# Shaping an antibody Fv against a Bacillus core-binding domain protein

The target is a core-binding (CB) domain-containing protein from Bacillus, possibly a single domain of it: MYKIVMQEFLDDRELRNLSKHTLKSYKEILKRFESFCVNKGIFDTDKVTSKVAKEFFIYCKHELKNSISTINEKNRTLKVYFKYLEEGIVEENPFKKIKFSKEDTITDVLTDE

The starting antibody Fv, numbered sequentially along each chain, is: VH: EVQLVESGGGLVQPGGSLKLSCAASGFTSIYTNVNWVRQAPGKGLEWVARIQGKFFGYDTYYADSVKDRFTISRDDSKNTAYLQMNNLKTEDTAVYYCARNNPQTLLSFAYWGQGTLVTVSS VL: QTVVTQEPSLTVSPGGTVTLTCGSSTGAVGDGQVANWVQQKPGQAPRGLIGSTDTRHSGTPARFSGSLLGGKAALTLSGVQPEDEAEYYCLLLQPGSSVFGGGTKLTVL

Predicted structure:
């Protein structure tokens, strides 16, 4: 399931003239997320929930030691991917309402989570 | 450096029980899954059981050949996993290895111990 | 019940290229299945080479690469060395099912 749908998405983005570097980055991010989901026993993209999406970013932060900018790039990519999948494969983008992480500032009180 | 040491193997009669331990030193993570893999004399590798890390809810999985007879567990405070083997059969005779993922490659068998021999014989 | 099929044996000359394959009885590899590759030399414990189908573990030589090929997992060795003579096991991993293949004995002549 993941590989067939992932390749369709990457092919669509290549036809839209995304750079080879950007497509490689997309593929790496999507494969990492796929591995996380399969490890949790989730084999279909339509079974991915917002809880699973949040748990993935927790894993990225705590175990992968990803920077805030890296996590935000992964969130941006996954939002684009699951928006593409809303066209007949998933009912709702599980990343839709996940906010971007902000650096520690006085204005952080505006963040929902 | 991750090191895994299995213990608890030995000679046991059919119908008997043994408890294996897999003690880890070095890296410890709540994202670490632990697997038991066995190898009968002169045969290939056979996956036996898995227990997932704390982050993944400690979910357990078993090969059909050992389901309902073997129980995998772990004690993170001791960095040790266990395999309780009950109602042992001669077919369970093997070297038992523990293996762990690299937490950065969750679906992996990156680290292996040297194994402990279990012999089930009358 | 998943059966994982590997070539029983393969032979390659030093410096040559060889591809080991790993097939699943339940369908194409990659439809919820992820491959691992494990090396075992006689009298030794197994050694992890590749996880997540294409990711080399630390210490795995660059001449080893993992991929998907024609619905099977593949391990390609480019520039084979004499020390690569070993048995190579494929494992198809998922949380509810993990199955080793029968192994491929690689002979380097």
């Amino acid at each position: 399931m993941y590989k067939i749908v992932m390749q369709e998405f990457l092919d669509d983005r290549e036809l839209r003239n995304l750079s080879k570097h950007t497509l490689k980055s997309y593929k790496e991010i999507l494969k990492r997320f796929e591995s996380f989901c399969v490890n949790k026993g989730i084999f279909d993209t339509d079974k991915v929930t917002s809880k699973v999406a949040k748990e993935f970013f927790i894993y990225c932060k705590h175990e992968l030691k990803n920077s805030i900018s890296t996590i935000n790039e992964k969130n941006r990519t996954l939002k684009v991917y699951f928006k593409y999948l809303e066209e007949g494969i998933v009912e709702e983008n599980p990343f839709k309402k996940i906010k971007f992480s902000k650096e520690d500032t006085i204005t952080d009180v505006l963040t929902d989570e | 450096e991750v090191q895994l040491v299995e213990s608890g193997g030995g000679l046991v009669q059919p119908g008997g029980s043994l408890k294996l331990s897999c003690a880890a030193s070095g890296f410890t993570s709540i994202y670490t899954n632990v697997n038991w893999v066995r190898q009968a004399p002169g045969k290939g590798l056979e996956w036996v059981a898995r227990i997932q890390g704390k982050f993944f809810g400690y979910d357990t999985y078993y090969a059909d050949s050992v389901k309902d007879r073997f129980t995998i567990s772990r004690d993170d405070s001791k960095n040790t996993a266990y395999l309780q083997m009950n109602n042992l059969k001669t077919e369970d005779t093997a070297v038992y290895y523990c293996a762990r993922n690299n937490p950065q490659t969750l679906l992996s068998f990156a680290y292996w111990g040297q194994g402990t021999l279990v012999t089930v014989s009358s | 019940q998943t059966v994982v099929t590997q070539e029983p044996s393969l032979t390659v000359s030093p410096g040559g290229t060889v591809t080991l394959t790993c097939g699943s009885s339940t369908g194409a590899v990659g439809d919820g299945q992820v491959a691992n590759w494990v090396q075992q030399k006689p009298g030794q414990a197994p050694r992890g080479l590749i996880g997540s189908t294409d990711t080399r573990h630390s210490g795995t030589p660059a001449r080893f690469s993992g991929s998907l090929l024609g619905g099977k997992a593949a391990l390609t060795l480019s520039g084979v060395q004499p020390e690569d003579e070993a048995e190579y096991y494929c494992l198809l991993l998922q949380p509810g099912s993990s199955v080793f293949g029968g192994g491929t004995k690689l002979t380097v002549l």

All structures and changes in binding described here come from computation, not experiment.

## The first and second loops of VH and the first loop of VL

What happens when F27R and Y31M are made together in the VH loop CDR-H1?

The pair is predicted to be very harmful, so the starting design remains the current lead. There, VH Tyr31 rests against target Tyr59 and Glu63, while VH Phe27 only grazes Glu63. The variant cannot be placed reliably on the target. Removing the aromatic rings may be the cause, but neither substitution can be blamed alone.

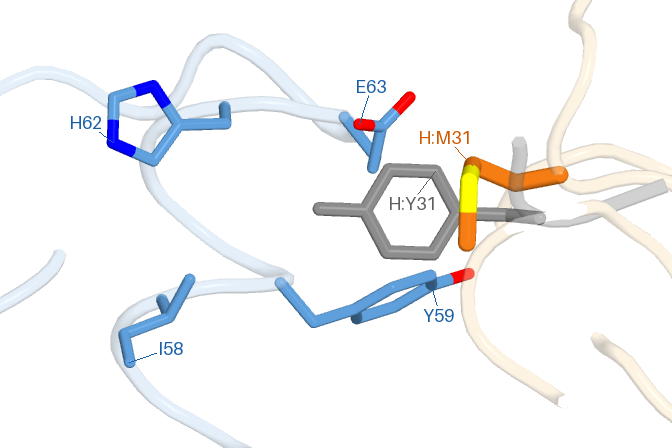
VH Y31M is shown with the old side chain in gray, the new one in orange, and target Ile58, Tyr59, His62 and Glu63 in blue. The close-ups each come from a single predicted structure, whose polar contacts are dashed; the description keeps to bonds found in a majority of the models.

How does the design respond to VL G30A in CDR-L1?

This substitution is predicted to be harmful and is dropped. VL Gly30 brushes target Met1, Lys3 and Glu34, whereas alanine makes no lasting contact. Such faint contacts explain little, though the loop may need glycine's small size or backbone freedom.

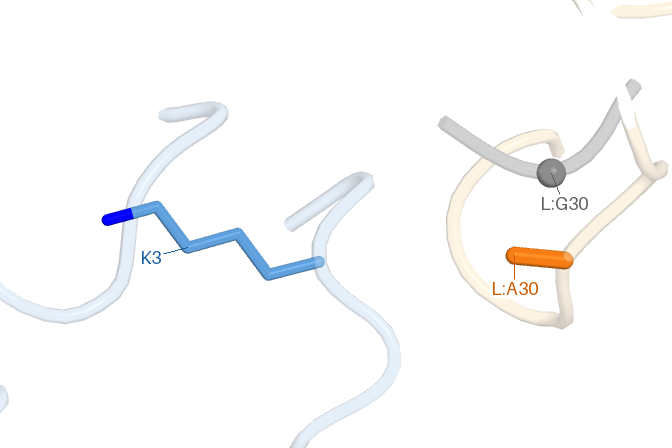
VL G30A is shown near target Lys3.

What comes of pairing VH Y31F in CDR-H1 with VH Q52N in CDR-H2?

The prediction is that they are harmless but no improvement, so the current lead stays. VH Phe31 keeps tyrosine's contacts with target Tyr59 and Glu63 and adds His62, suggesting that the hydroxyl is dispensable. VH Asn52, shorter than glutamine, loses the hydrogen bond to the backbone of target Asn39. The two effects may be small or may cancel.

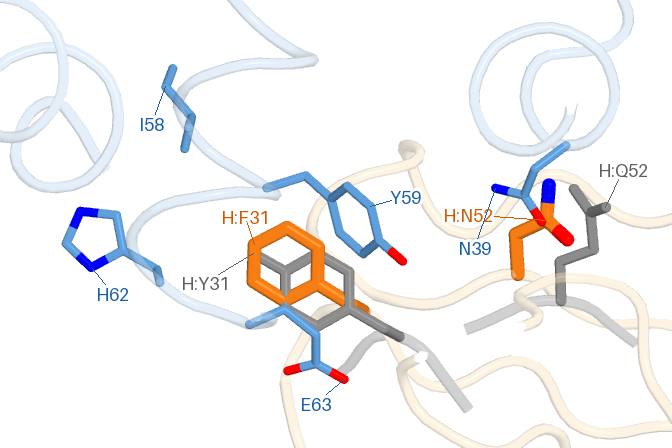
VH Y31F and Q52N are shown with target Asn39, Ile58, Tyr59, His62 and Glu63.

What does VL G32F do in CDR-L1?

It is predicted to be helpful, and the variant becomes the current lead. VL Gly32 hardly reaches target Val38 and Phe43. Phenylalanine lies against both, along with target Glu34, Cys37, Asp44 and Thr45, and its backbone hydrogen-bonds to Glu34. Covering this partly nonpolar patch plausibly helps in this setting. Other contacts shift too: VL Asp31 gains a backbone hydrogen bond with target Lys3, while VH Leu107 leaves target Ser35.

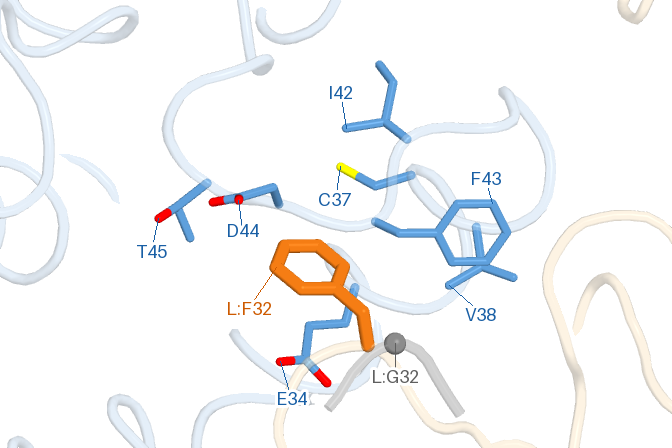
VL G32F is shown among target Glu34, Cys37, Val38, Ile42, Phe43, Asp44 and Thr45, with the old binder laid onto the new pose.

## CDR-L3 and the VH face of the interface

What is the effect of VL S98A in CDR-L3?

Removing this hydroxyl is predicted to be harmful, so serine stays. Neither residue holds a contact with the target, yet VL Asp31 loses its interactions with target Lys3, Ile4 and Val5. The effect is probably indirect, by a route the contacts do not reveal.

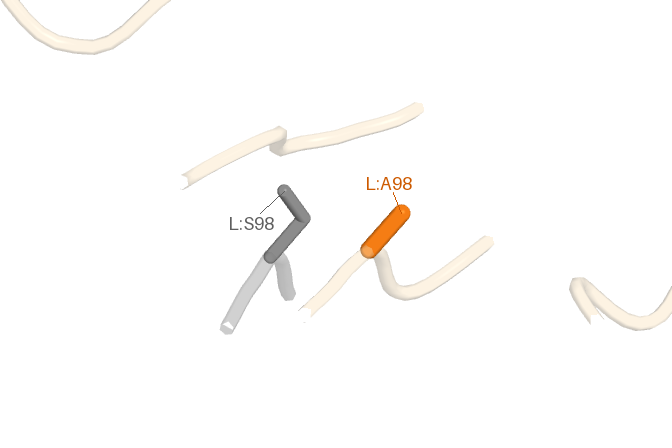
VL S98A is shown with no target residue close enough to draw.

How does VH Y31K fare in CDR-H1?

Lysine here is predicted to be severely harmful and is not kept. VH Tyr31 lies against target Tyr59 and Glu63, but lysine only skims Glu63, despite their opposite charges. VH Phe27, Ser29 and Pro103 also lose contact with that glutamate. The site appears to value a ring's broad surface above a positive charge.

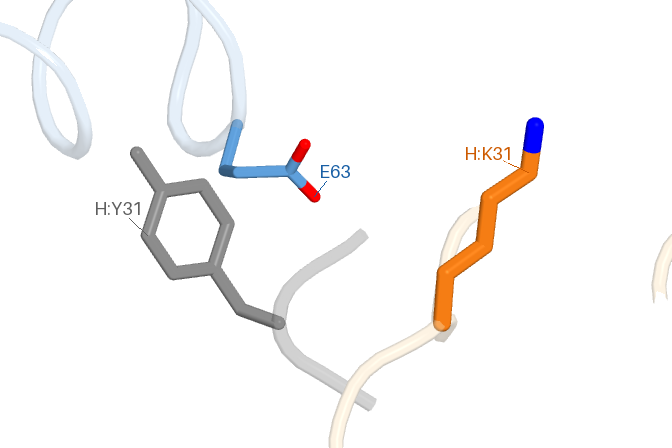
VH Y31K is shown beside target Glu63, with the old binder laid onto the new pose.

What follows from VH Q104D in CDR-H3?

The change is predicted to be harmful, and glutamine is retained. VH Gln104 hydrogen-bonds to target Arg32 through both backbone and side chain. Aspartate keeps the backbone bond and touches the arginine, but forms no salt bridge. It may be too short to put its charge to use.

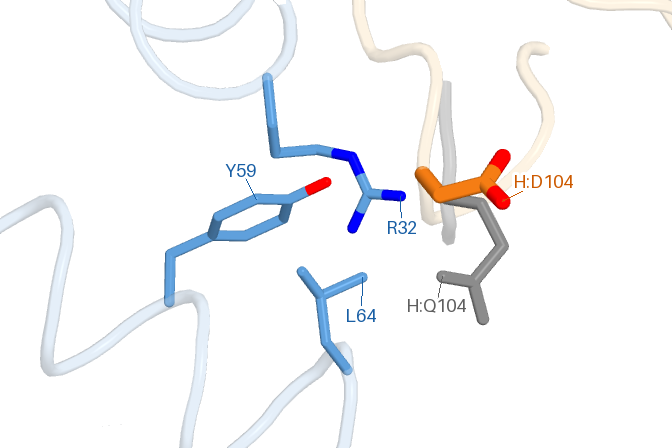
VH Q104D is shown with target Arg32, Tyr59 and Leu64.

What if CDR-H2 carries VH F55K?

This variant is set aside, as the substitution is predicted to be very harmful. VH Phe55 sits against target Phe36 and Glu55, while lysine makes only glancing contact with target Lys40. Trading aromatic packing for a positive charge near another lysine is a likely cause. Contacts made by VH Phe27 and VL Asp31 disappear as well.

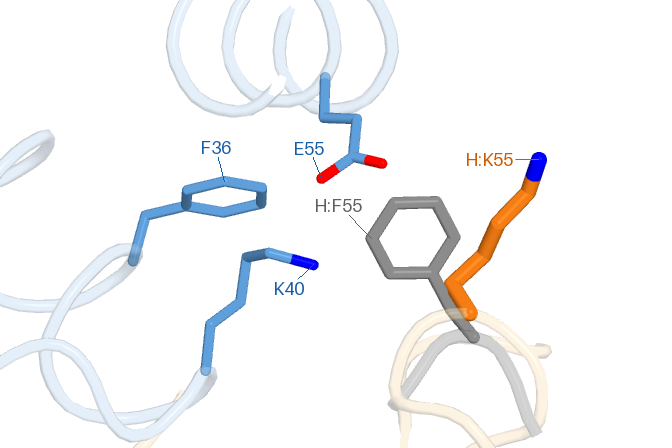
VH F55K is shown with target Phe36, Lys40 and Glu55.

How do VH Y31M and F55N behave together?

They are predicted to be strongly harmful, leaving the current lead unchanged. They remove the ring facing target Tyr59 and Glu63 and the ring facing target Phe36 and Glu55. No dependable bound structure emerges, which fits a need for aromatic packing without separating the two positions.

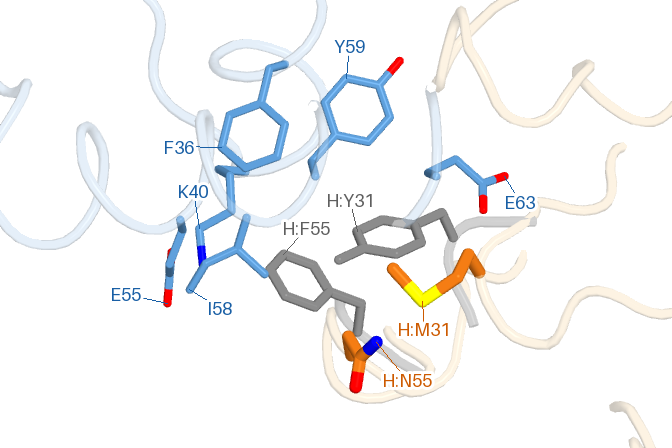
VH Y31M and F55N are shown with target Phe36, Lys40, Glu55, Ile58, Tyr59 and Glu63, with the variant laid onto the earlier design's pose.

## Loops across both chains

What results from VH T105V in CDR-H3, VL D31N in CDR-L1 and VL P95A in CDR-L3?

The combination is predicted to be harmful and is discarded. VL Asp31 runs along target Lys3 to Met6, hydrogen-bonding to the backbone, whereas asparagine engages Met1 instead. VL Ala95 keeps little of proline's contact with target Phe43, and VH position 105 has no stable contact either way. These losses may outweigh any relief from removing a negative charge near target Glu34.

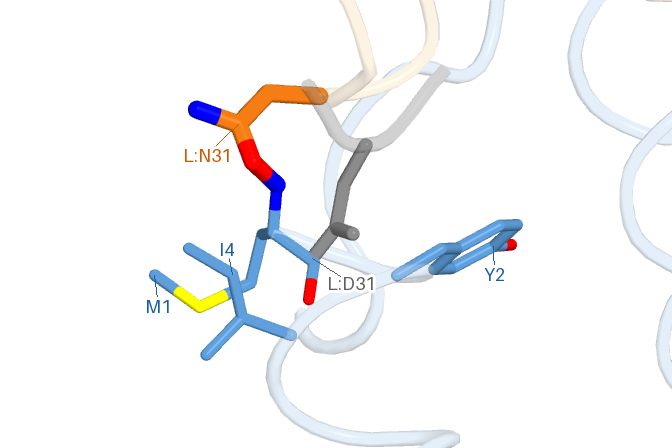
VL D31N is shown with target Met1, Tyr2 and Ile4, with the old binder laid onto the new pose.

What happens when VH Y31F and N33V in CDR-H1 join VL T55S in CDR-L2?

Together they are predicted to be helpful, and all three pass into the current lead. VH Phe31 adds target His62 to its contacts with Tyr59 and Glu63. VH Val33 gives up asparagine's hydrogen bond to target Asn39, but VH Asn101 now supplies one. VL Ser55 hydrogen-bonds to target Lys31, which threonine does not steadily reach. VH Gln104 also gains bonds to target Tyr59 and Glu63. The new polar contacts may offset packing lost around target Val38 and Asn39, but no single substitution can take the credit.

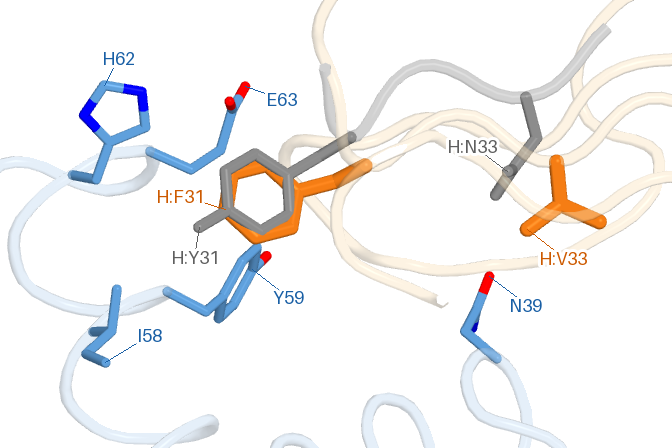
VH Y31F and N33V are shown with target Asn39, Ile58, Tyr59, His62 and Glu63.

What is the outcome of VH G53S in CDR-H2 with VL F32G in CDR-L1?

This pair is predicted to be helpful, making the variant the current lead. Restoring VL Gly32 gives up the ring's broad contact and leaves only a light touch on target Phe43 and Asp44. VH position 53 has no persistent target contact before or after. Elsewhere, VL Asp54 gains a salt bridge with target Lys3, while some VH contacts with target Phe36 and Asn39 are lost. The contacts do not clearly explain the gain, but the VL ring is evidently dispensable in this background.

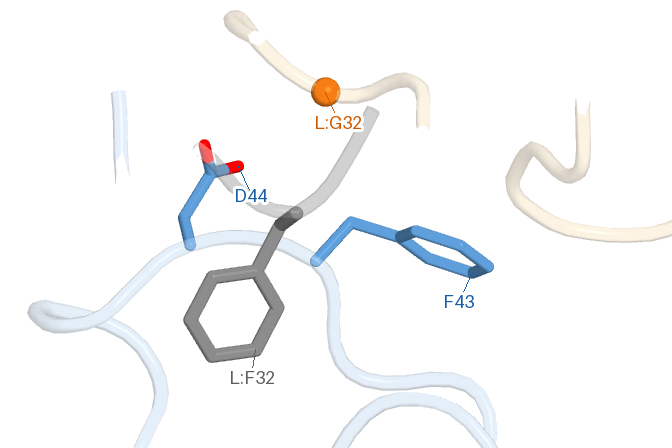
VL F32G is shown with target Phe43 and Asp44, with the old binder laid onto the new pose.

## Around target Phe36, Phe43 and Tyr59

How does the design take VH F31W, F56L and N101H, one in each VH binding loop?

The set is predicted to be very harmful and is not adopted. VH Trp31 keeps phenylalanine's contacts with target Tyr59 and Glu63 and reaches Ile58. VH Leu56 retains target Lys40 but loses Phe36. VH His101 preserves the hydrogen bond to target Asn39 and presses against it. Lost aromatic contact or crowding by the larger residues could be responsible.

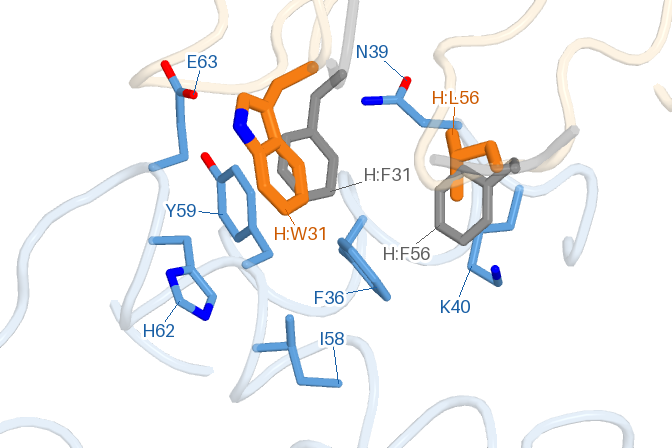
VH F31W and F56L are shown with target Phe36, Asn39, Lys40, Ile58, Tyr59, His62 and Glu63.

What about VH F31S in CDR-H1, VH L106T in CDR-H3 and VL Q94M in CDR-L3?

These are predicted to be severely harmful, so the current lead stands. VH Ser31 still touches target Tyr59 and now hydrogen-bonds to Glu63. VH Leu106 nestles among target Ser35, Phe36, Asn39 and Tyr59; threonine loses Asn39 but adds hydrogen bonds to Ser35 and Phe36. VL position 94 only grazes target Phe43 either way. The added bonds seem a poor exchange for nonpolar bulk.

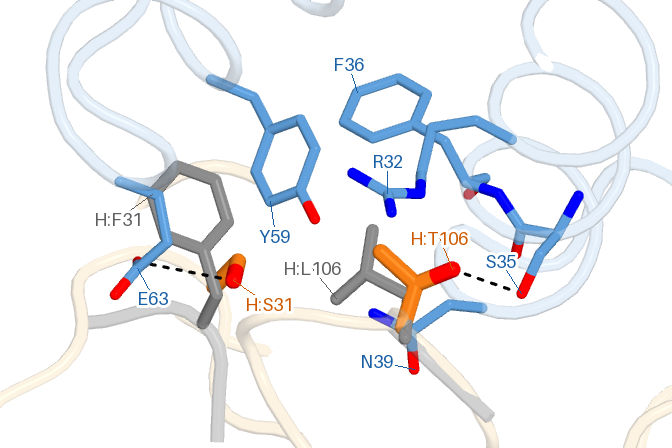
VH L106T and F31S are shown with target Arg32, Ser35, Phe36, Asn39, Tyr59 and Glu63.

Where do VH F31Y, VL S55Y and VL P95R take the design?

Their joint effect is predicted to be highly harmful, and none is kept. In the current lead, VH Phe31 meets target Tyr59 and Glu63, VL Ser55 bonds to target Lys31, and VL Pro95 rests on target Phe43. The variant's placement is too uncertain to read. Since earlier leads accommodate VH Tyr31, suspicion falls more on the bulky VL replacements.

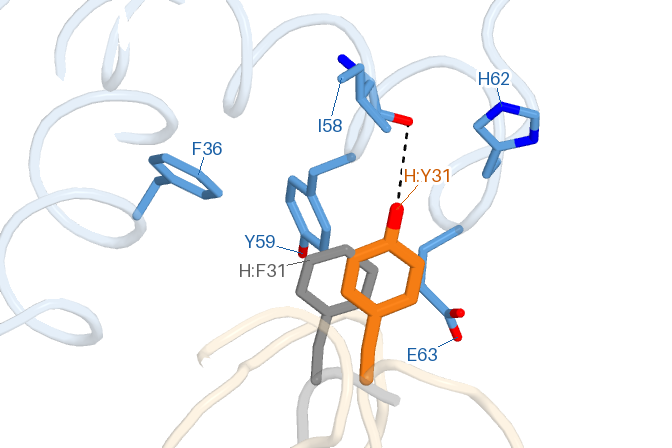
VH F31Y is shown with target Phe36, Ile58, Tyr59, His62 and Glu63.

What do VH L107I in CDR-H3, VL V34L in CDR-L1 and VL S55T in CDR-L2 do together?

Though chemically conservative, they are predicted to be harmful and are left behind. VH Ile107 loses leucine's faint contact with target Ser35. VL Leu34 keeps target Val38 but exchanges Phe43 for Ser35. VL Thr55 lacks serine's hydrogen bond to target Lys31. Either VL change could matter, but neither is tested alone.

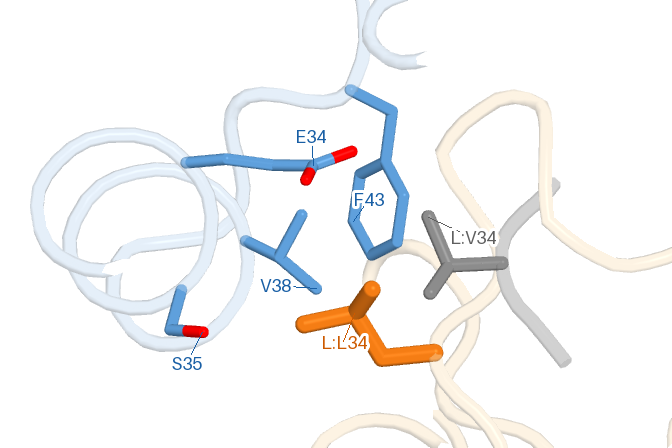
VL V34L is shown with target Glu34, Ser35, Val38 and Phe43.

How does VH F31L fare on its own?

Leucine is predicted to be harmful, so phenylalanine stays. Both touch target Tyr59 and Glu63, but with leucine, VH Pro103 loses its backbone hydrogen bond to Tyr59 and its contact with Glu63. A flat ring may help seat CDR-H3 in a way that a branched side chain cannot.

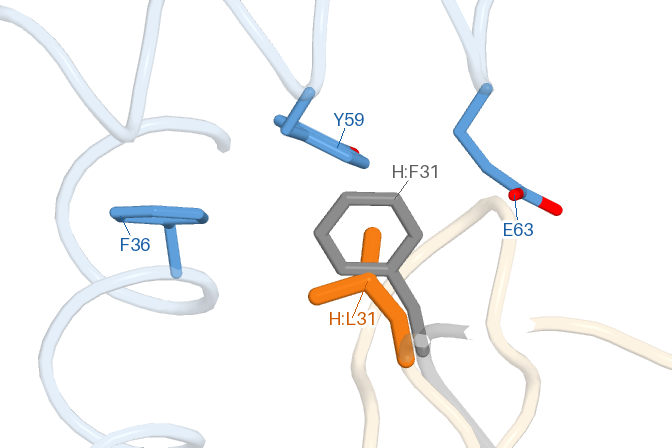
VH F31L is shown with target Phe36, Tyr59 and Glu63.

## The whole interface

The best design overall carries VH Y31F, N33V and G53S with VL T55S, and is predicted to bind far better than the starting Fv.

Its sequence is: VH: EVQLVESGGGLVQPGGSLKLSCAASGFTSIFTVVNWVRQAPGKGLEWVARIQSKFFGYDTYYADSVKDRFTISRDDSKNTAYLQMNNLKTEDTAVYYCARNNPQTLLSFAYWGQGTLVTVSS VL: QTVVTQEPSLTVSPGGTVTLTCGSSTGAVGDGQVANWVQQKPGQAPRGLIGSTDSRHSGTPARFSGSLLGGKAALTLSGVQPEDEAEYYCLLLQPGSSVFGGGTKLTVL

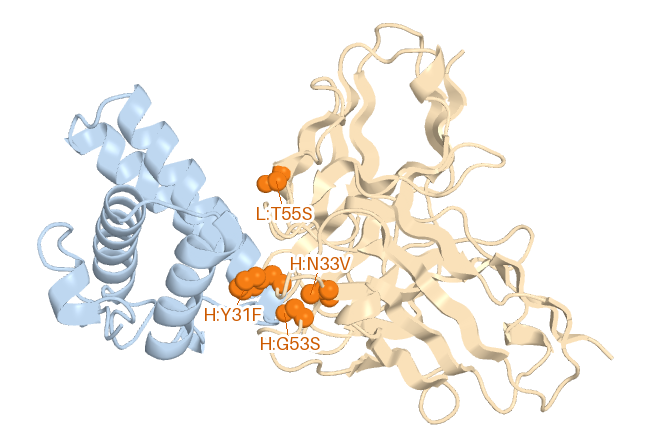
The final complex is shown with the target in pale blue, the binder in pale orange, and the side chains that differ from the start as orange spheres.

The predictions favor an aromatic, nonpolar VH surface against target Phe36, Tyr59 and their neighbors. Single substitutions give the clearest support to phenylalanine or tyrosine at VH 31 and phenylalanine at VH 55. VH Phe56 and Leu106 also appear worth keeping, as do VL Val34 and Pro95 against target Phe43, although that evidence comes from combined changes.

Around this surface, the predictions favor polar side chains of suitable reach: glutamine over aspartate at VH 104 and, less certainly, serine at VL 55 for target Lys31. The final model also pairs VH Ser29 with target Glu63, VH Gln52 and Asn101 with target Asn39, and VL Asp54 with target Lys3 and Lys31. VL Gly30 and Ser98 are each preferred to alanine, while phenylalanine at VL 32 helps in one background and is unnecessary in another.

The predictions argue against lysine at VH 31 or 55 and leucine at VH 31. More tentatively, they disfavor trading nonpolar bulk for small hydrogen-bonding residues, or placing large side chains at VL 55 and 95.